Changing a nanobody against a Pseudonocardia EVE domain

The target is an EVE domain-containing protein from Pseudonocardia, possibly just one domain of it: MTSGRWVWTSRPGAEAELGIGERSWCCSPATRAGDVGVVYRSRERKDVSHLVAVRSDADLTGDRPACLVRVVARFPEPLPLARMRADPVLQLWPALRACFVQRCSPVPDAVWARLCELLPIDALDDE

The starting nanobody, numbered sequentially rather than by an antibody scheme, is: EVQLVESGGGLVQAGGSLRLSCVASGITVGGRILAWYRQPPGNERDWVATIDSRGTEYADSVKGRFTVSRDNAKNTLYLQMNSLEPEDTATYYCWDFRYAIWGQGTLVTVSS

Structure prediction before any mutation:
């Protein structure tokens, strides 16, 4: 049984939302507890920088779907957009091709597997 | 192929204890981000506990009563559940972050 995989796009100035911890974020209405994800930091950073775990199903009662997200870790070396565009798997990622314009977008299985190869998902640091 | 197989569920009286096991294959449990989730009958899945290289974290509802651990030699993740309450009745799932996979679950029923 497989959980969903997502990317959240973070805008400049939203650094307080990226601290380690649990927060409510806008999400896809399909988001479920146990889904996983990464954060892409737009504009000035242009990188994949954080790991997240989804702790609740999407709550659809408000103006936008929202779920509880645990920011699990910040990568010591975030993955830059330039490297993703050069990668034969990541260049096919629809969210990347759309310039990460949506707040929350799916990560296809092949893309997730490739991100796990390029980022230290299994070796988390306290810093 | 990565698989997670939960076991150890059953019927237990309130105040009792139970230990769940999750045997992994295709991955090693050491150093991974692993978790337990549970799904009460008719409800959404709730996070219970996480273990990773930095330590453990617990939902407020289970702190002090549940302990997550792993045995690398047996490639097994455990959930020790003490002081069980009827509200702990749920199917319990072992979960792996990297592959975003679940086991089939093991049912725990706590009677009053």

All structures and outcomes here are computed predictions, and no binding has been measured.

The first variant, Tyr99Arg in CDR3, leaves predicted affinity about the same. Tyrosine and arginine both hydrogen-bond to the target's Arg5 through their backbone, which suggests that the side chain adds little to this contact. The starting design is kept.

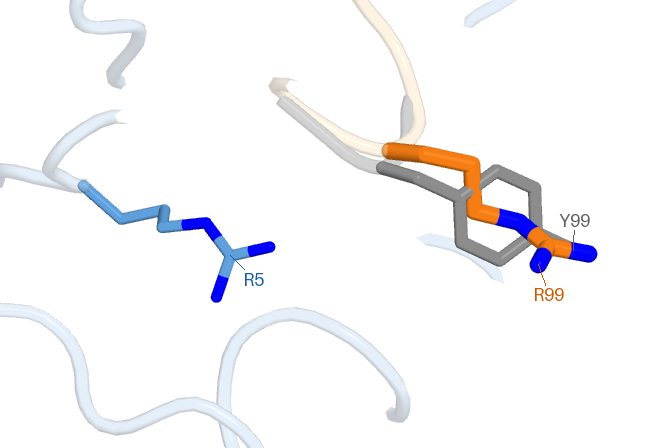
Tyr99Arg beside target Arg5, with the old side chain gray, the new one orange and target residues blue. Each close-up shows one of several predicted models, with close polar atoms joined by dashes; some don't hold up in repeat predictions, and the text doesn't count them.

With Ile33Tyr in CDR1, predicted affinity decreases. Isoleucine rests against the target's Leu124, a natural pairing of aliphatic side chains, whereas tyrosine lies against target Val72 instead. The larger ring probably cannot occupy the same space, and the change is dropped.

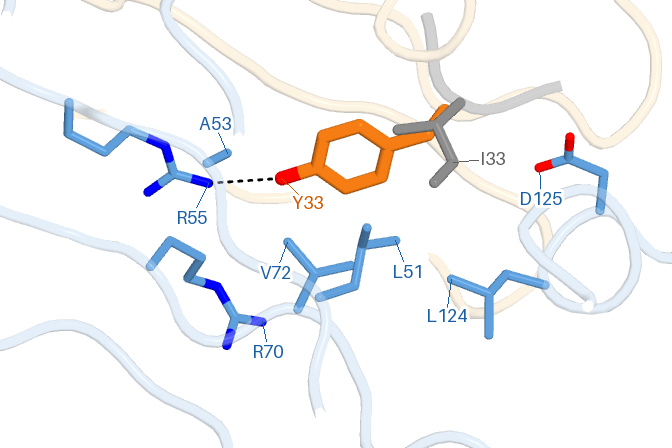
Ile33Tyr among target residues including Val72 and Leu124.

Arg54Lys in CDR2 is predicted to bind much worse. Arginine donates a hydrogen bond to the backbone of target Val72 and lies along the target's Leu124, Asp125 and Asp126. Lysine makes no lasting contact, and the binder's Ile33 and Asp52 also lose their packing against that leucine. The charge is unchanged, so the reach and flat, hydrogen-bonding guanidinium group of arginine seem to be what matter.

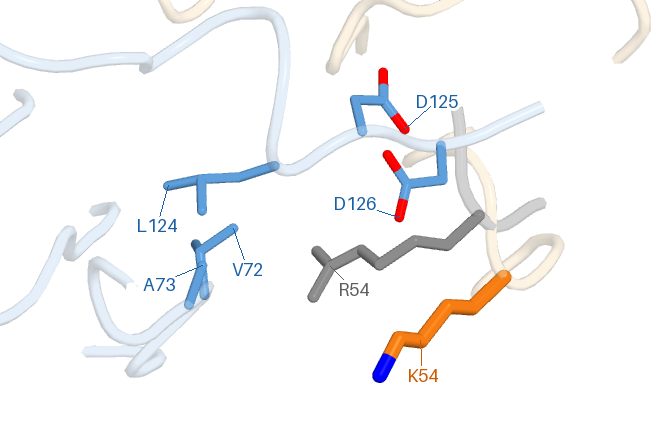
Arg54Lys near target Val72, Leu124, Asp125 and Asp126.

Gly31Arg in CDR1 increases predicted affinity. Glycine only grazes target Asp122, and arginine extends this light touch to Ala123 and Leu124, while the binder's Asp52 loses its close packing against the target leucine. A positive charge may suit the target's acidic tail, but such faint contacts do not really explain the gain. This variant becomes the best design so far.

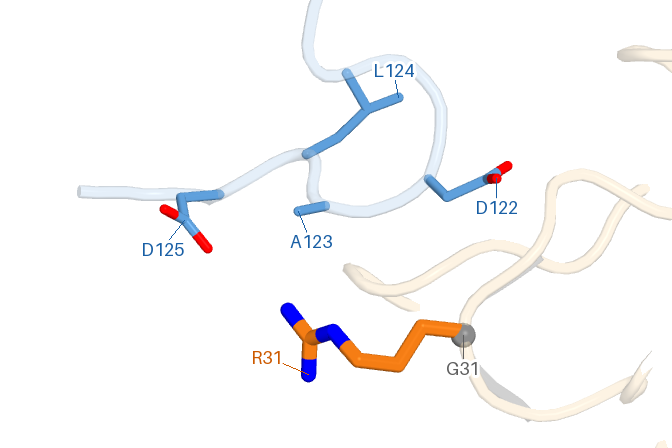
Gly31Arg beside target Asp122, Ala123 and Leu124.

Asp52Gly + Tyr99Glu, in CDR2 and CDR3, causes a large decrease in predicted affinity. Beforehand, Asp52 brushes the target's Val72 and Leu124, and the backbone of Tyr99 bonds to target Arg5. Afterward the binder cannot be placed reliably, so there are no new contacts to read, and this variant cannot tell us which change is responsible.

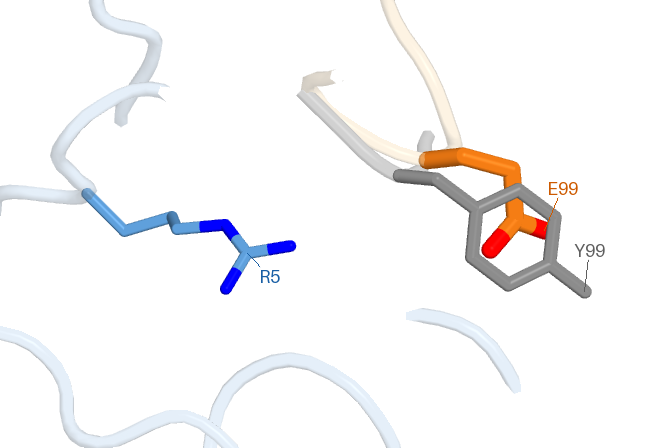
The Tyr99Glu change of this pair, beside target Arg5.

Ile33Ser + Arg54Lys is predicted to bind far worse, with no trustworthy placement on the target. Both original side chains lie against target Leu124, and the arginine also bonds to the backbone of target Val72. Lysine was already costly alone, so the effect of the small, polar serine remains unknown.

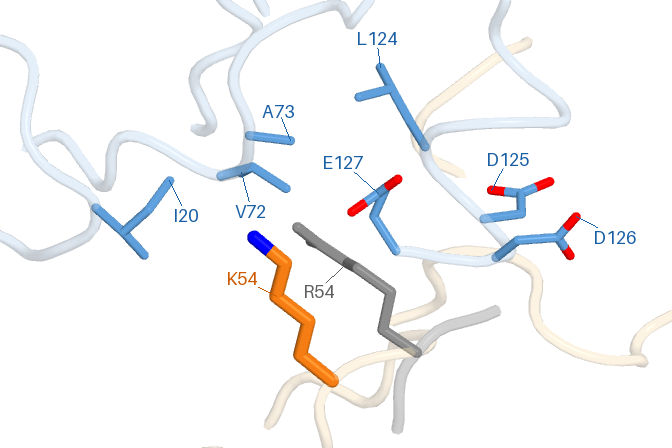
The Arg54Lys change of this pair, near target Val72 and the tail from Leu124 to Glu127.

Predicted affinity decreases with Glu57Asp in CDR2. Glutamate forms salt bridges with the target's Arg55 and Arg70 and also packs against the latter. Aspartate keeps only the bridge to Arg70. It carries the same charge but is a methylene shorter, which probably limits its reach.

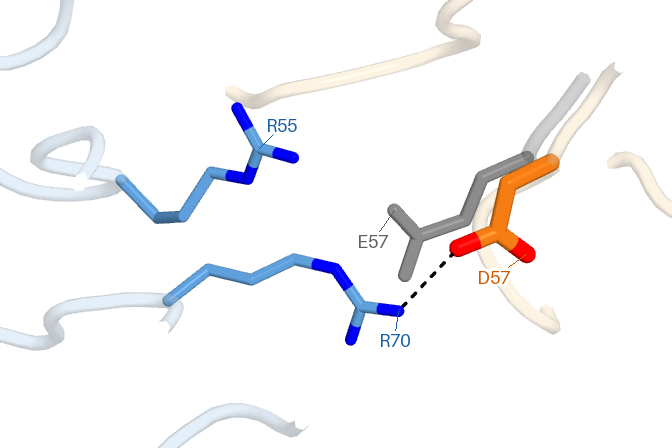
Glu57Asp facing target Arg55 and Arg70.

Ala100Leu in CDR3 brings a steep decrease in predicted affinity. Alanine sits against target Ser3, and their backbones share a hydrogen bond. Leucine touches the target's Ser3, Arg5 and Val36, but that bond disappears and the binder moves. Across the interface, the binder's Ser53 and Arg54 lose hold of target Leu124. The extra bulk seems to pry the backbones apart, showing that touching more residues need not mean fitting better.

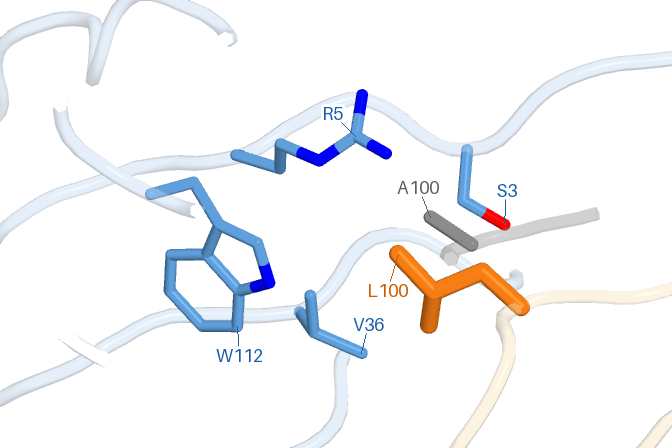
Ala100Leu among target Ser3, Arg5, Val36 and Trp112.

Tyr99Ala is predicted to bind better. The backbone hydrogen bond to target Arg5 survives, as it did with arginine here. Elsewhere, the binder's Arg31 gains a hydrogen bond to the backbone of target Asp122, although Arg32 loses its salt bridge to that residue and Glu57 no longer packs against target Arg70. Shedding an unneeded ring may let the loop settle, but the local contacts give no clear reason. The best design so far now carries Gly31Arg + Tyr99Ala.

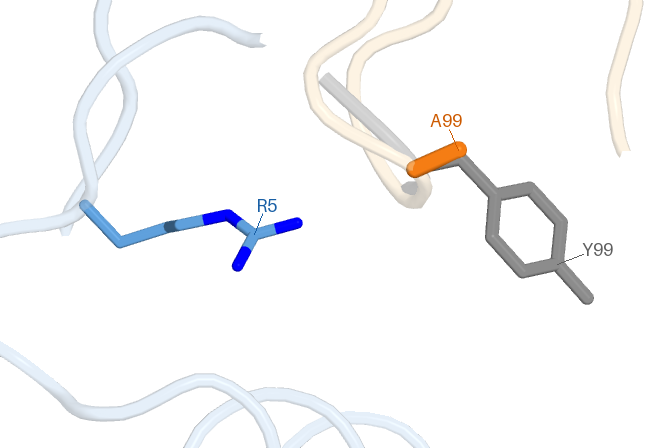
Tyr99Ala beside target Arg5.

For Ile33Val, predicted affinity decreases sharply. Valine still touches target Leu124, but the binder's Arg31 loses its bond to target Asp122 and Arg54 loses contact with target Asp126, even as Arg32 regains its salt bridge. This is a large effect for a missing methylene, and the contacts explain it only partly. Taken with the tyrosine result, it suggests a space closely matched to isoleucine.

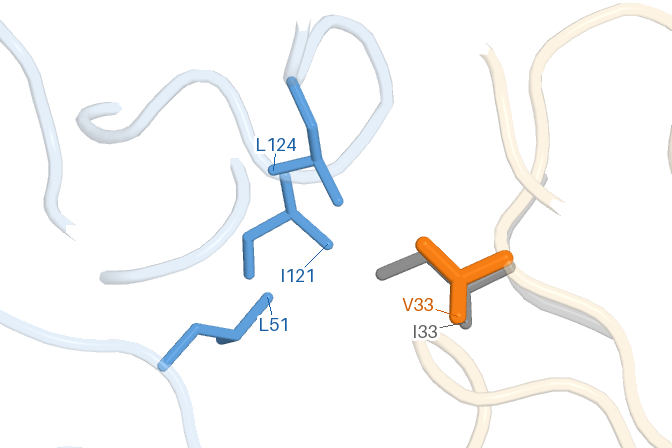
Ile33Val among target Leu51, Ile121 and Leu124.

The Ser53Arg variant, in CDR2, is predicted to bind much worse. Serine hydrogen-bonds to the backbone of target Leu124. Arginine gives this up for a glancing contact with target Asp125, and the binder's Arg31 loses its bond to target Asp122. Even beside an acidic tail, a positive charge apparently cannot replace a short, well-placed hydrogen bond.

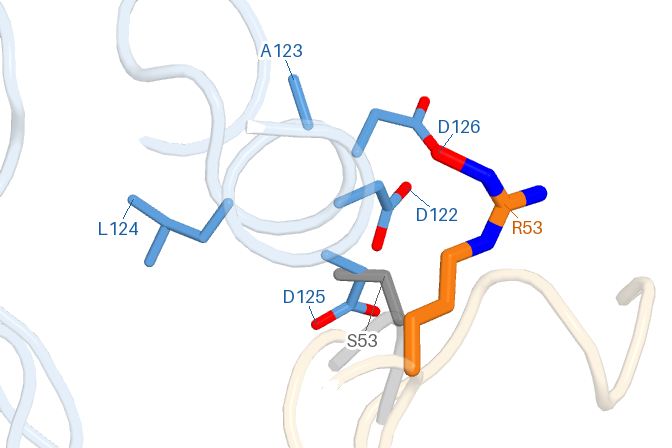
Ser53Arg beside the target tail from Asp122 to Asp126.

Ser53Gly + Arg98Glu greatly decreases predicted affinity, and no dependable bound arrangement emerges. Glycine removes the serine's hydroxyl from beside target Leu124. Arg98, in CDR3, bonds through its own backbone to target Trp112, hydrogen-bonds to the backbone of target Cys116 and forms a salt bridge with target Asp122. Glutamate would bring a like charge to that aspartate. Either change could be damaging, and this variant does not separate them.

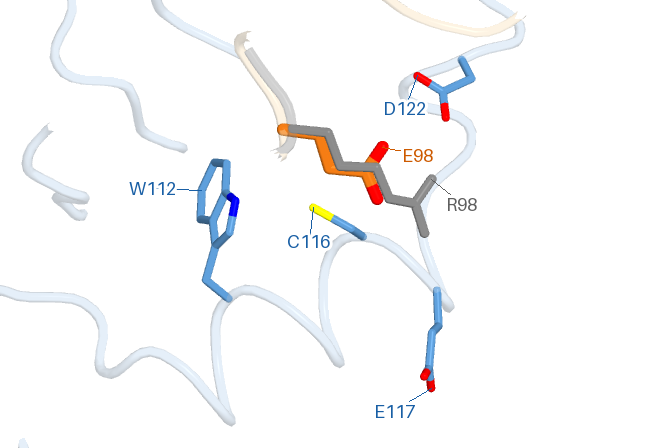
The Arg98Glu change of this pair, laid onto the earlier design's pose, near target Trp112, Cys116, Glu117 and Asp122.

With Asp52Ala, the design is predicted to bind far worse and again has no reliable position on the target. Aspartate makes only marginal contact with target Leu124, so the interface contacts do not account for this. It may instead help shape CDR2, holding the binder's Ser53 and Arg54 in place. That would also fit the earlier variant containing Asp52Gly.

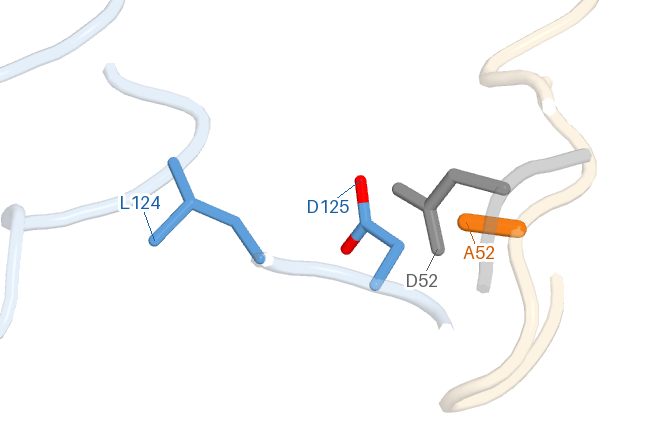
Asp52Ala near target Leu124 and Asp125.

Ser53Gln decreases predicted affinity. Glutamine can form hydrogen bonds, yet it loses serine's bond to the backbone of target Leu124 and merely skims the target's Asp122 and Ala123. The binder's Arg31 and Arg54 also loosen their hold on the tail. Being polar is apparently insufficient when the side chain is too long.

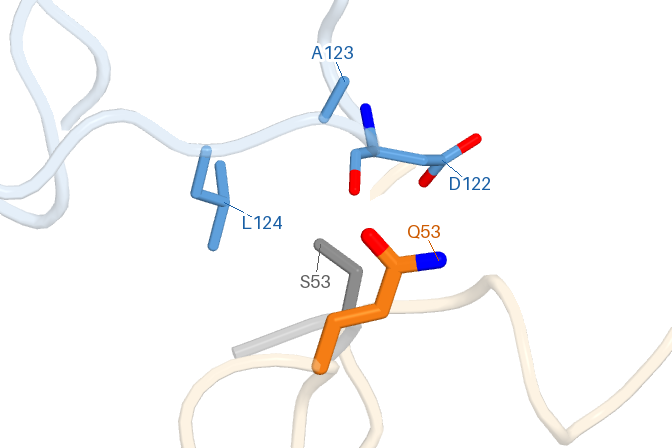
Ser53Gln beside target Asp122, Ala123 and Leu124.

A large decrease in predicted affinity follows Arg98Phe. Phenylalanine leans against target Ile121, but arginine's links to the target's Trp112, Cys116 and Asp122 all vanish. The binder repositions, and its Ile33 and Arg54 leave target Leu124. As the result with glutamate hinted, this site seems to need a long, positively charged hydrogen-bond donor.

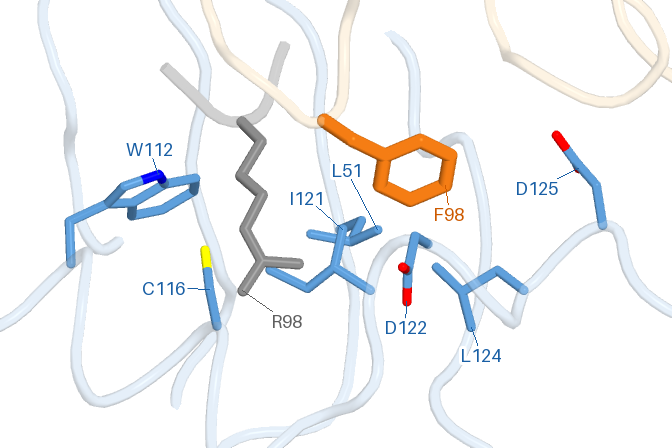
Arg98Phe among target residues including Trp112, Cys116, Ile121 and Asp122.

Ser53Phe is predicted to bind much worse. The ring settles against the target's Ala73 and Leu124, but serine's hydrogen bond is gone, and the binder's Ile33 and Arg54 lose their packing against that leucine. The new hydrophobic contact probably comes at the expense of its neighbors.

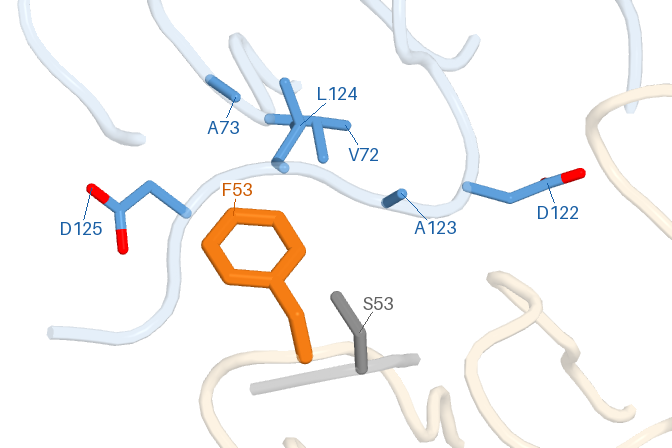
Ser53Phe among target residues including Ala73 and Leu124.

With Arg31Asn + Leu34Thr, both in CDR1, predicted affinity increases. Asparagine gives up arginine's hydrogen bond to the backbone of target Asp122 and only brushes that residue. Neither leucine nor threonine at binder position 34 makes a persistent target contact. The contacts therefore do not explain the gain, and neither change can be credited alone. An effect on the loop's shape is possible, and a positive charge at position 31 appears dispensable. Both changes are kept.

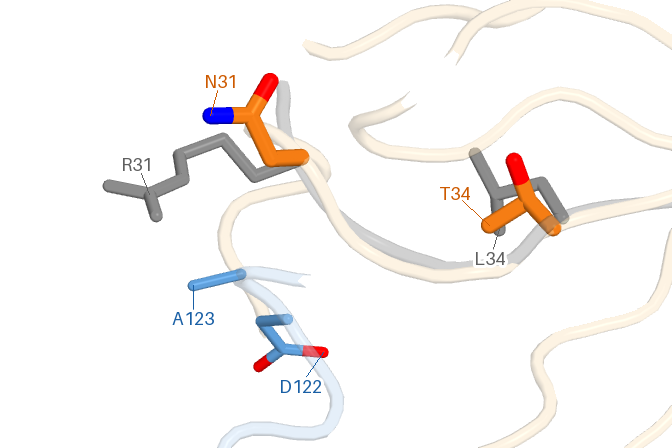
Arg31Asn + Leu34Thr near target Asp122 and Ala123.

This variant is the best overall. It differs from the start by Gly31Asn + Leu34Thr + Tyr99Ala, has a confidently modelled interface and is predicted to bind far better than the starting design.

Its sequence is: EVQLVESGGGLVQAGGSLRLSCVASGITVGNRITAWYRQPPGNERDWVATIDSRGTEYADSVKGRFTVSRDNAKNTLYLQMNSLEPEDTATYYCWDFRAAIWGQGTLVTVSS

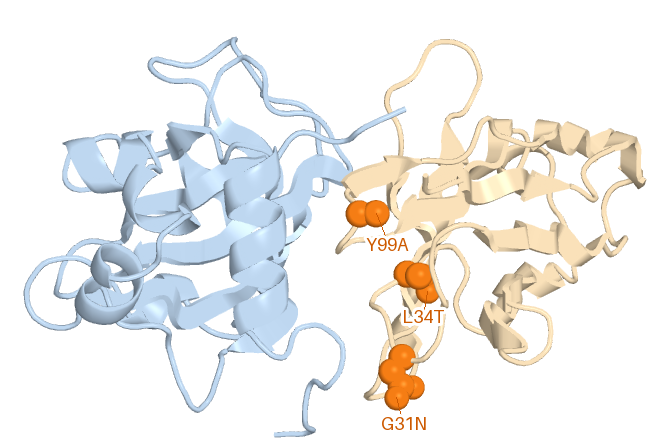
The final complex, with the target pale blue, the binder pale orange and side chains that differ from the start as orange spheres.

The predictions favor a binder that holds the target's acidic tail with closely fitted side chains. That means Ile33 against target Leu124, a small hydroxyl at Ser53 for that leucine's backbone, and Arg54 linking target Val72 to the tail. The binder's Arg98 should bridge target Cys116 and Asp122, and Asp52 should stay despite its minimal contact. Away from the tail, the predictions favor the reach of Glu57 toward target Arg70, and alanine at binder positions 99 and 100, with the latter's backbone paired to target Ser3.

The binder's Trp95 and Phe97 cover a hydrophobic patch around target Val36, Trp102 lies by target Met1, and Tyr37 and Trp47 meet target Gly34 and Arg55. These positions contribute to the modelled interface but were never varied.

The predictions disfavor bulk at binder positions 53 and 100, loss of the positive charge at 98, and even conservative swaps at 33, 54 and 57. The computed gains come instead from positions 31 and 99, and possibly 34, where the side chains have little direct contact with the target.